Designing a nanobody against a phage gp6-like head-tail connector protein

The starting design is a 123-residue nanobody that rests against a mostly helical surface of its target, the phage gp6-like head-tail connector protein from Bacilli. All structures and binding effects here are computed, and none has been tested in the laboratory.

Target sequence: MEQELLIEFKNRMHISHSAEDANLLMIIKASVDDIKHKCSLATLEDNNRAIELVLERSRYVYNDSVEFFDENFRSQLTSVGLESVLGGFADETKV

Starting nanobody: QVQLQESGGGLVQPGGSLRLSCAASGFTLSNYRMSWVRQAPGEGREWVSDIDWNEGRTFYADSVKGRFTIARDNVKNTLYLLMDSLKSDDTAVYYCARLDVPPLTVRITEIHWGQGTQVTVSS

Backbone model:
Amino acid sequence: MEQELLIEFKNRMHISHSAEDANLLMIIKASVDDIKHKCSLATLEDNNRAIELVLERSRYVYNDSVEFFDENFRSQLTSVGLESVLGGFADETKV
Amino acid sequence: QVQLQESGGGLVQPGGSLRLSCAASGFTLSNYRMSWVRQAPGEGREWVSDIDWNEGRTFYADSVKGRFTIARDNVKNTLYLLMDSLKSDDTAVYYCARLDVPPLTVRITEIHWGQGTQVTVSS
């Protein structure tokens, strides 16, 4: 998953070289962990909205603007988190 | 005390329209993130739409985007869901919900539910 996210991220940012791949991957891994925590998710698989949030957070980190991410995406983060919590309730699994 | 009362459900033909209302008491509706959630028979609850506090940004599940509109009336302290182009898959009990998200966080800590209103889309 994270290598696939790296490829997609580089495509969206129009990055055609591999010189920064290690750093970009670290950014993506941090974003994956952050979105999973904030949205109470065990996995990002089949969650296109959560994947979009990971890519947007990674863009914010790359552009040295991550401190603005939560407020600018508060509604999307909460909506994804609600969906996760409702799935847990229906499944009797708690977050 | 927080109370949410839904109304406006009913039986409607495919392609029809309904407007759901959720009267809120015990709190100011515009200070909270408000949500519509639905539950079809034998299934779990499915998120439908949210409206944020203050400026009222809106979000929609892909399954309803372009057909449903969430709105609020701050004078009446009432939340609405305007449903157009209804399909049989929209048949469910629709719940109004208030989402509690603490300051400086984006994580939902508590949900306050209404009692629900039945929407049935049937030919």

Residues are numbered sequentially along each chain, not by an antibody scheme. The binder's R33 in CDR1 and D50, D52, W53 and F59 in CDR2 gather around target R74 to S79. In CDR3, V106 and R107 reach toward target H37 and K38, while L99 and I108 meet target L82. Framework W47 also touches that leucine, and framework V37 and W113 cover target L86. Each step changes the incumbent, the best binder so far.

Step 1. In CDR1, L29 has no steady contact with the target. In CDR3, V106 lies against target K38, D70, R74 and L77, and its backbone hydrogen-bonds to target T78. What do L29F and V106L do together? Prediction: the variant far outperforms the start in silico and becomes the incumbent. F29 also lacks a steady contact, and L106 keeps only target K38. The binder shifts, bringing R33 against the like-charged target R74 and V37 onto target L82. These contacts do not readily explain the gain, and neither change can be credited alone.

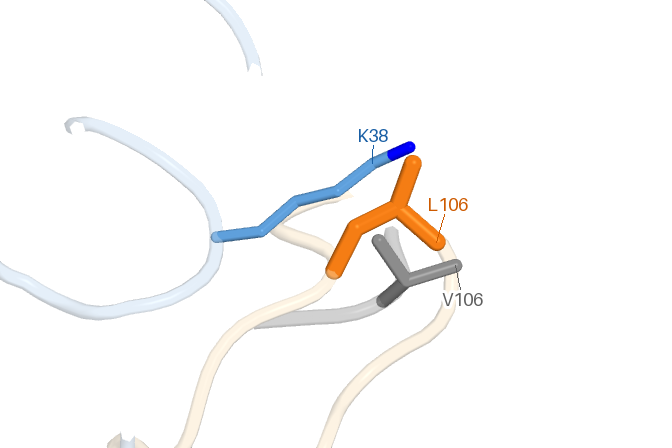
V106L beside target K38, with the old side chain in gray, the new one in orange and the target in blue. Dashes in these pictures mark polar contacts in a single prediction; the text follows the consensus of the predictions, so the two can differ.

Step 2. L99 in CDR3 only grazes target T78 and L82. How does its isomer fare in L99I? Prediction: modelled affinity is lower. I99 settles against target L82, but the binder moves, and framework V37 and R45 lose target L82 and L86, respectively. Those losses may outweigh the local gain.

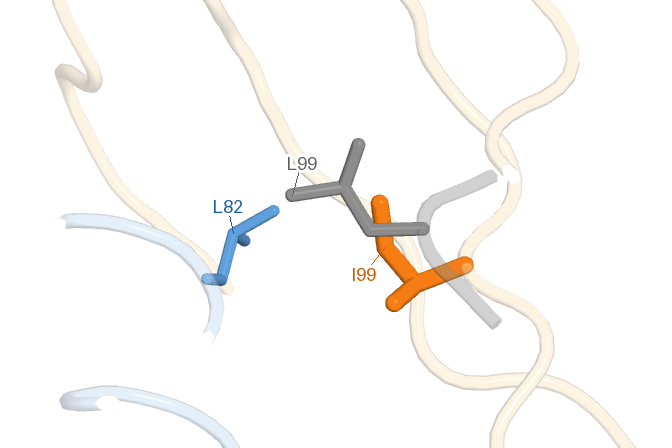
L99I beside target L82.

Step 3. Binder R33 presses against target R74 and hydrogen-bonds to T78, R57 in CDR2 forms a salt bridge with target E71, and I108 touches target L82. What follows from R33K, R57S and I108L? Prediction: the variant underperforms in silico. In a shifted pose, K33 contacts target T78 and S79, L108 meets target L82 and V85, and S57 merely brushes target S75. The missing salt bridge is one possible cost.

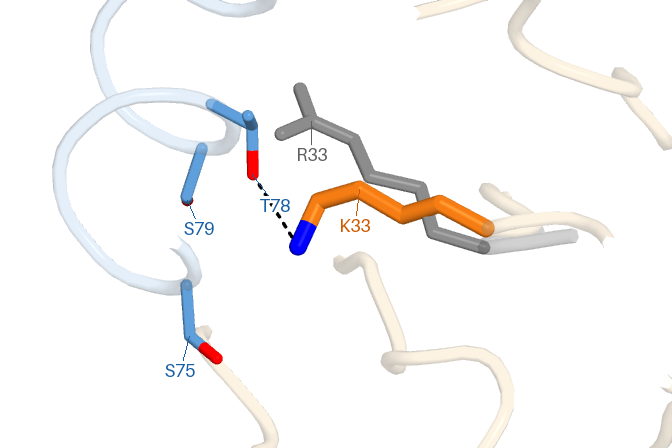
R33K with target S75, T78 and S79.

Step 4. Binder D52 forms a salt bridge with target R74, L99 skims target T78 and L82, and I108 rests on that same leucine. What happens with D52Q, L99M and I108Q? Prediction: computed affinity is far lower, and the binder cannot be placed reliably. Giving up a charge pair and a hydrophobic contact together could be responsible.

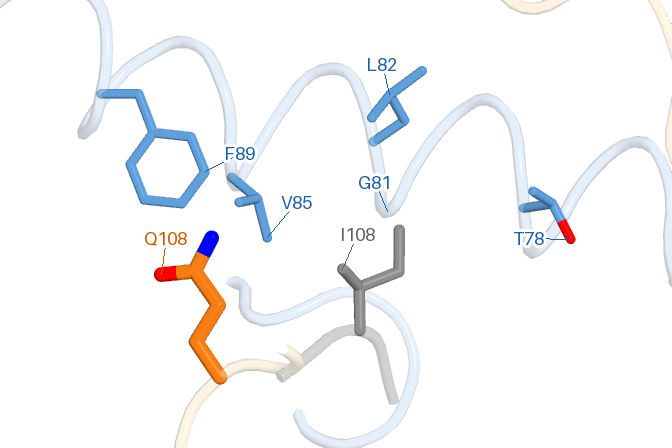
I108Q overlaid on the earlier pose, near target G81, L82 and V85.

Step 5. The backbone of T105 in CDR3 hydrogen-bonds to target H37, R33 meets target R74 and T78, and I108 meets target L82. Do R33Y, T105Y and I108V help or hurt? Prediction: this design is predicted to bind far worse. No dependable complex emerges, so crowding by the two new rings is only a guess.

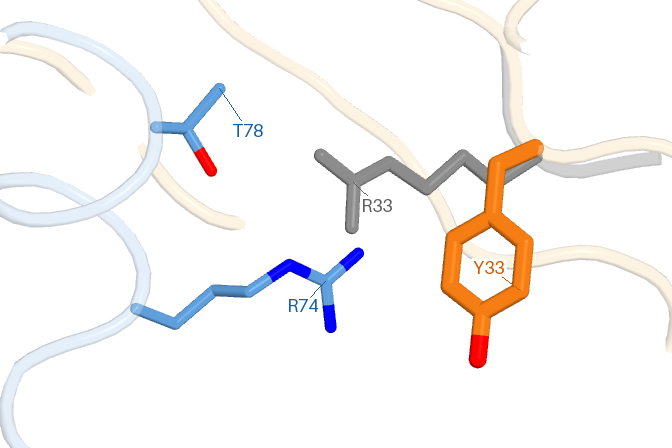
R33Y overlaid on the earlier pose, with target R74 and T78.

Step 6. D50 in CDR2 makes faint contact with target R74 and T78, while I108 sits on target L82. What comes of D50N with I108Y? Prediction: the pair underperforms by a wide margin in silico, leaving the binding geometry uncertain. Either the loss of an acid near the target's arginine or the bulk of tyrosine might contribute.

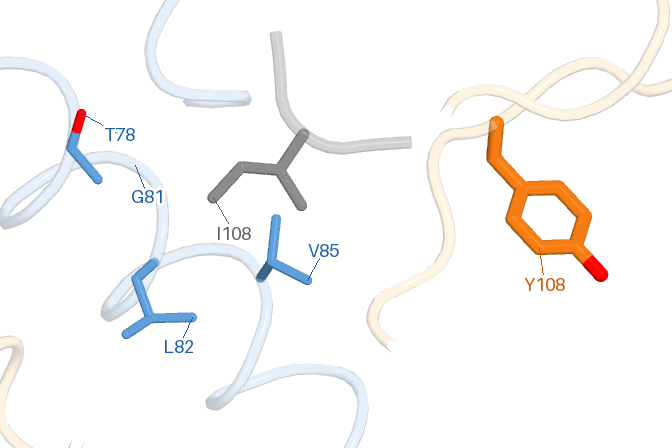
I108Y overlaid on the earlier pose, near target G81, L82 and V85.

Step 7. Two CDR2 residues engage target R74, D52 through a salt bridge and F59 by lying against it. How do D52T and F59R compare? Prediction: expected affinity is far lower, with no trustworthy pose. Removing a negative charge and adding a positive one plausibly makes this patch repel the arginine.

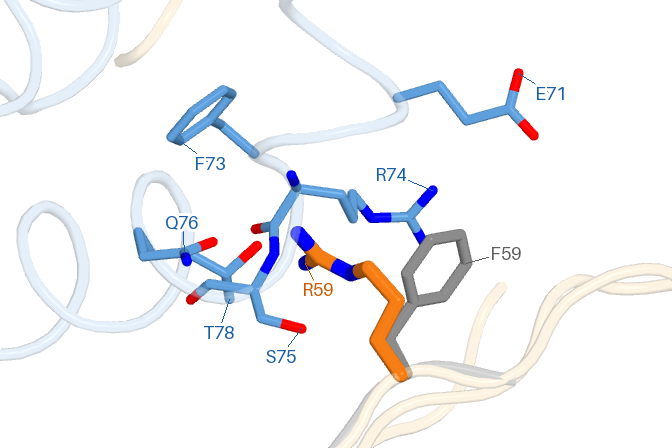
F59R overlaid on the earlier pose, near target E71, R74 and S75.

Step 8. Binder D50 brushes target R74 and T78, R57 pairs with target E71, and I108 contacts target L82. Where do D50T, R57H and I108E lead? Prediction: the variant is predicted to bind much worse, and its position is unresolved. Likely costs include a disrupted salt bridge and a charge placed against a hydrophobic residue.

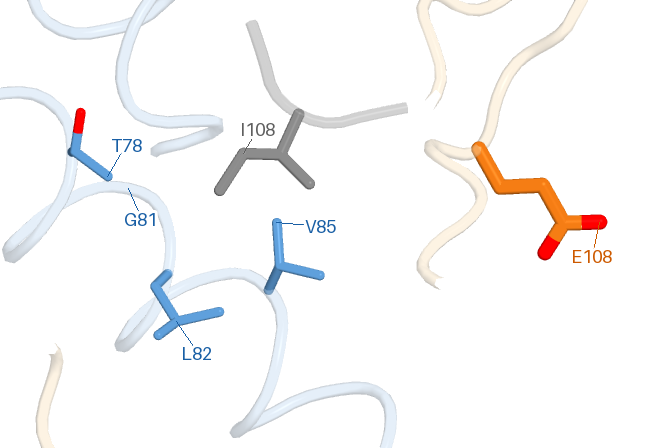
I108E overlaid on the earlier pose, near target T78, L82 and V85.

Step 9. Binder R33 touches target R74 and T78, while R57 and I108 hold target E71 and L82, respectively. What if all three become aromatic through R33W, R57H and I108W? Prediction: modelled affinity is lower. The binder adopts a different pose, with W33 across target S75, T78, S79 and L82, H57 hydrogen-bonded to target S75, and W108 on target K94. The new contacts apparently do not repay the loss of the old arrangement.

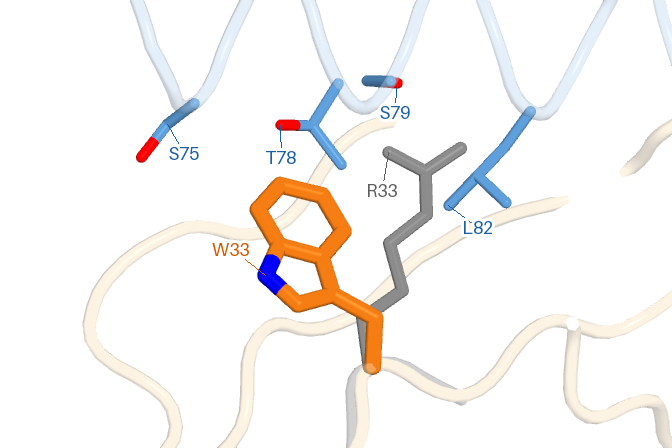
R33W with target S75, T78, S79 and L82.

Step 10. Binder R57 pairs its positive charge with target E71. What does the neutral replacement R57Q do alone? Prediction: it underperforms the incumbent in silico. Q57 scarcely reaches target S75, R33 slides from target R74 to S75, and V37 leaves target L82. The salt bridge probably helps support the incumbent's pose.

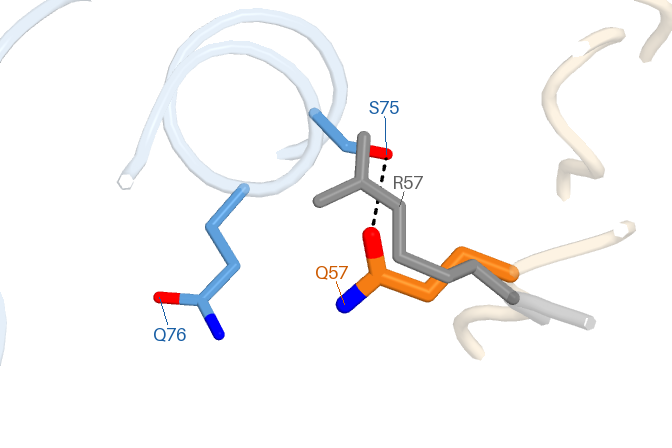
R57Q with target S75 and Q76.

Step 11. Binder L99 has only a light touch on target T78 and L82. What is the effect of enlarging it with L99F? Prediction: computed affinity is far lower, and no reliable placement is found. A broad, rigid ring may fit poorly here, though there are no contacts to confirm this.

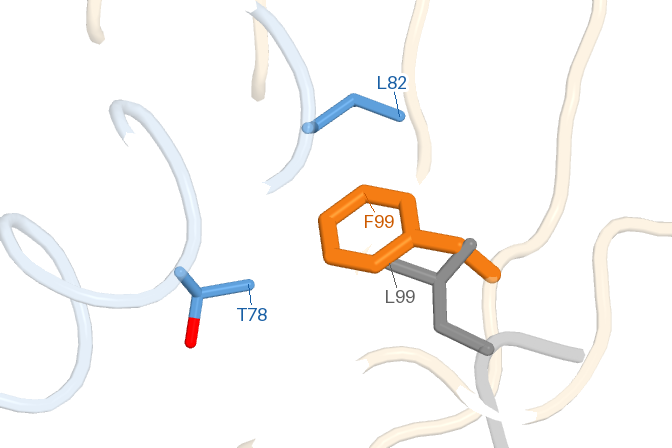
L99F with target T78 and L82.

Step 12. Within CDR3, L99 grazes target T78 and L82, I108 leans on target L82, and I111 skims target L82, V85 and L86. How do L99T, I108Q and I111L fare? Prediction: the trio greatly underperforms in silico, without a settled pose. Two polar substitutions would plausibly weaken the hydrophobic cover over target L82.

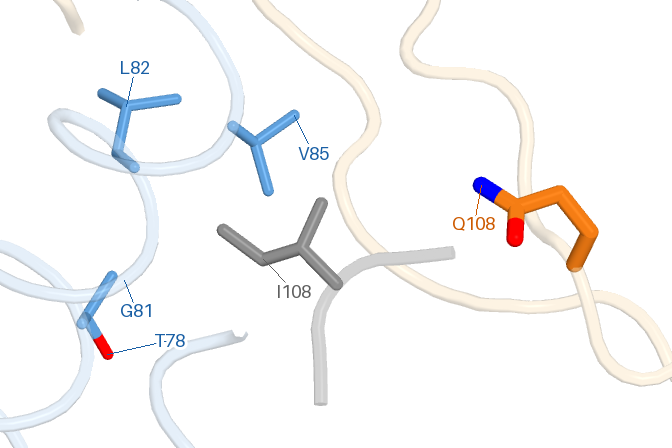
I108Q overlaid on the earlier pose, near target T78, L82 and V85.

Step 13. Binder D50 lies just within reach of target R74 and T78. What happens when D50L makes it hydrophobic? Prediction: the design is predicted to bind far worse and cannot be positioned with confidence. Together with the asparagine and threonine variants, this suggests that the aspartate matters more than its sparse contacts imply, perhaps through its charge.

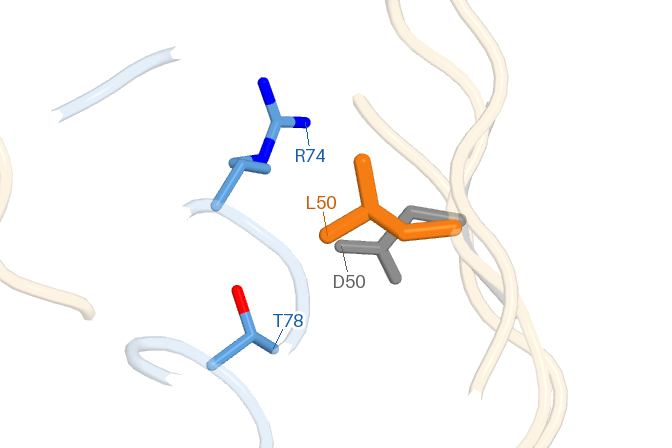
D50L overlaid on the earlier pose, with target R74 and T78.

Step 14. In CDR3, R107 lies along target H37 and K38, and its neighbour I108 touches target L82. What do R107I and I108W bring? Prediction: expected affinity is much lower, and the complex is poorly defined. Isoleucine may lack the arginine's reach, or tryptophan may be too large for its site.

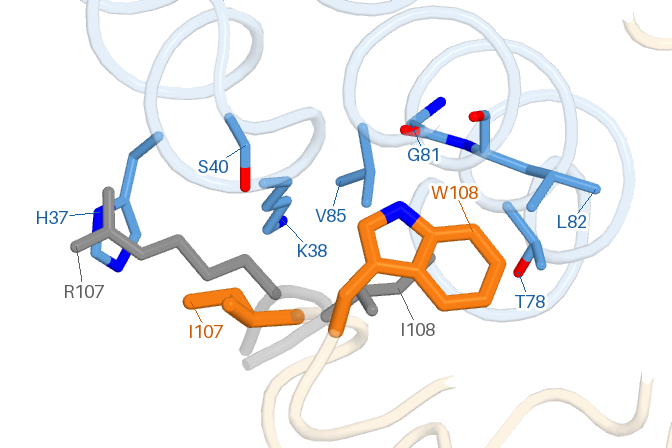
R107I and I108W with target H37, K38 and L82.

Step 15. Binder F59 rests against target R74, and I108 against target L82. How does the design respond to F59I and I108T? Prediction: it underperforms heavily in silico, with no credible pose. Both side chains shrink, which could loosen two parts of the interface at once.

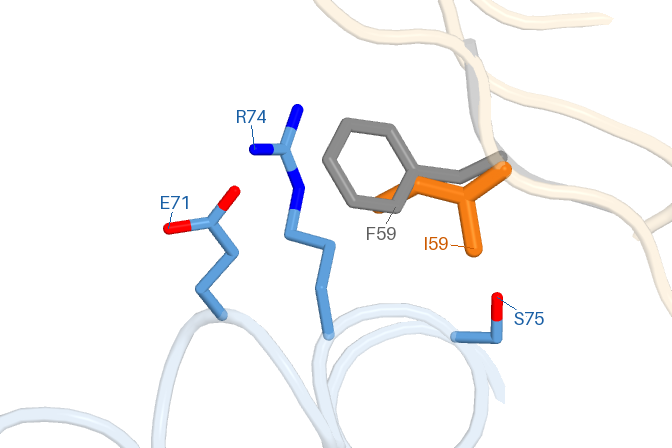
F59I overlaid on the earlier pose, with target E71, R74 and S75.

Step 16. Binder R33 hydrogen-bonds to target T78 beside the positive R74, R57 bridges to target E71, and L99 brushes target T78 and L82. What results from combining R33Q, R57Q and L99I? Prediction: modelled affinity is higher, and all three changes enter the incumbent. Q33 nestles against target S75 and T78 and hydrogen-bonds to the S75 backbone, I99 contacts target T78 and L82, and Q57 grazes target S75. The shifted pose brings V37 onto target L86 and W47 onto target R49 and L82. Since R57Q and L99I each lose alone, the gain seems to depend on R33Q or on the combination. Glutamine may relieve charge repulsion without the bulk of tyrosine or tryptophan.

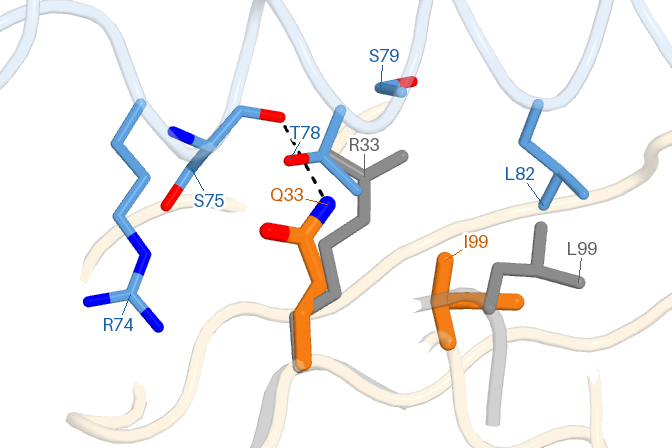
R33Q and L99I with target R74, S75, T78, S79 and L82.

Step 17. P102 in CDR3 makes no lasting contact with the target. Does P102S matter, and if so, which way? Prediction: the variant is predicted to bind better and becomes the incumbent. S102 has no steady contact either, while L106 loses target R74 and R107 loses a hydrogen bond to target H37. The contacts do not explain the gain, although removing proline's constraint might let the loop relax.

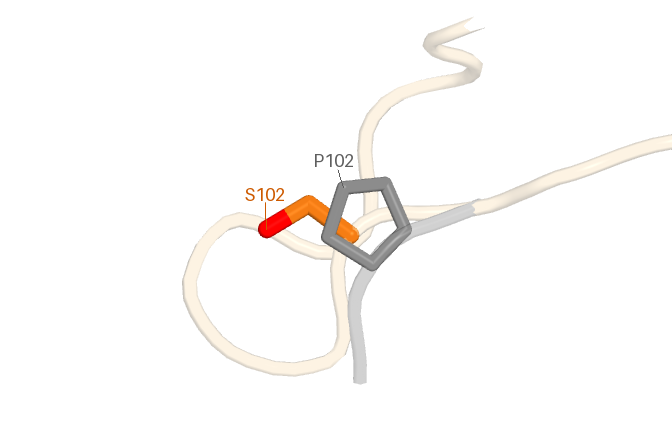
P102S, with no target residue close enough to draw.

Step 18. Binder F59 now spans target S75, Q76 and S79. What does F59I do on its own? Prediction: computed affinity is lower, so F59 stays. I59 keeps target S75 and Q76 but loses S79, and W47 loses target E83. The flat ring probably covers this surface more fully.

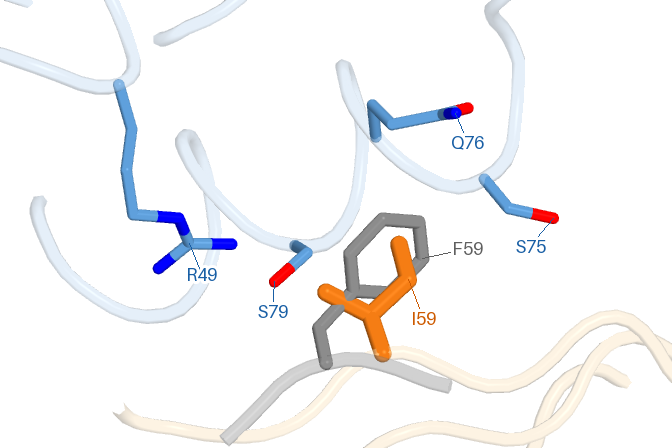
F59I with target R49, S75, Q76 and S79.

The best design overall comes from step 17 and carries L29F, R33Q, R57Q, L99I, P102S and V106L. It has a confidently modelled interface and is predicted to bind far better than the start.

Final nanobody: QVQLQESGGGLVQPGGSLRLSCAASGFTFSNYQMSWVRQAPGEGREWVSDIDWNEGQTFYADSVKGRFTIARDNVKNTLYLLMDSLKSDDTAVYYCARIDVSPLTLRITEIHWGQGTQVTVSS

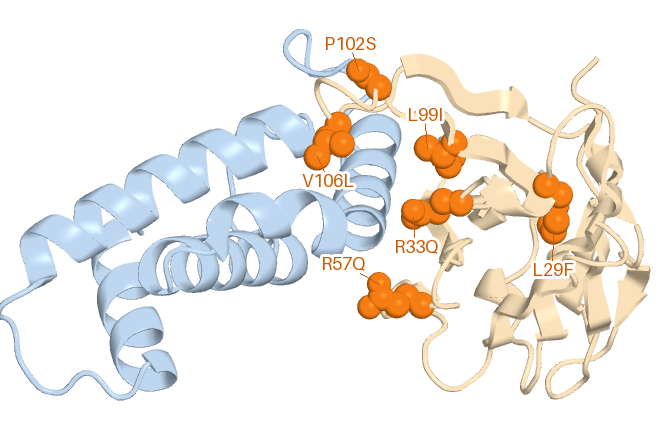
The whole final complex, with the target in pale blue, the binder in pale orange and the side chains that differ from the start as orange spheres.

The predictions favor a binder that matches two neighbouring helical patches. The polar patch at target S75, T78 and S79 suits compact hydrogen-bonding side chains, supplied by binder Q33, D50 and D52, with aromatic F59 alongside. The hydrophobic patch suits nonpolar cover: binder I99, I108, I111 and W47 surround target L82, and V37 and W113 meet target L86. Beyond these, binder L106 touches target K38 and D70, and the long R107 holds target H37 and K38. Serine is favored over proline at binder position 102, despite having no steady contact.

The clearest changes to avoid, each predicted to lower affinity alone, are D50L, L99F and F59I. Every variant that replaces binder D52 or I108, or puts a ring at position 33, also underperforms in silico, though always alongside other changes. Binder Q57 and I99 are favored only in the combination that includes Q33, so the predictions support adopting those three together.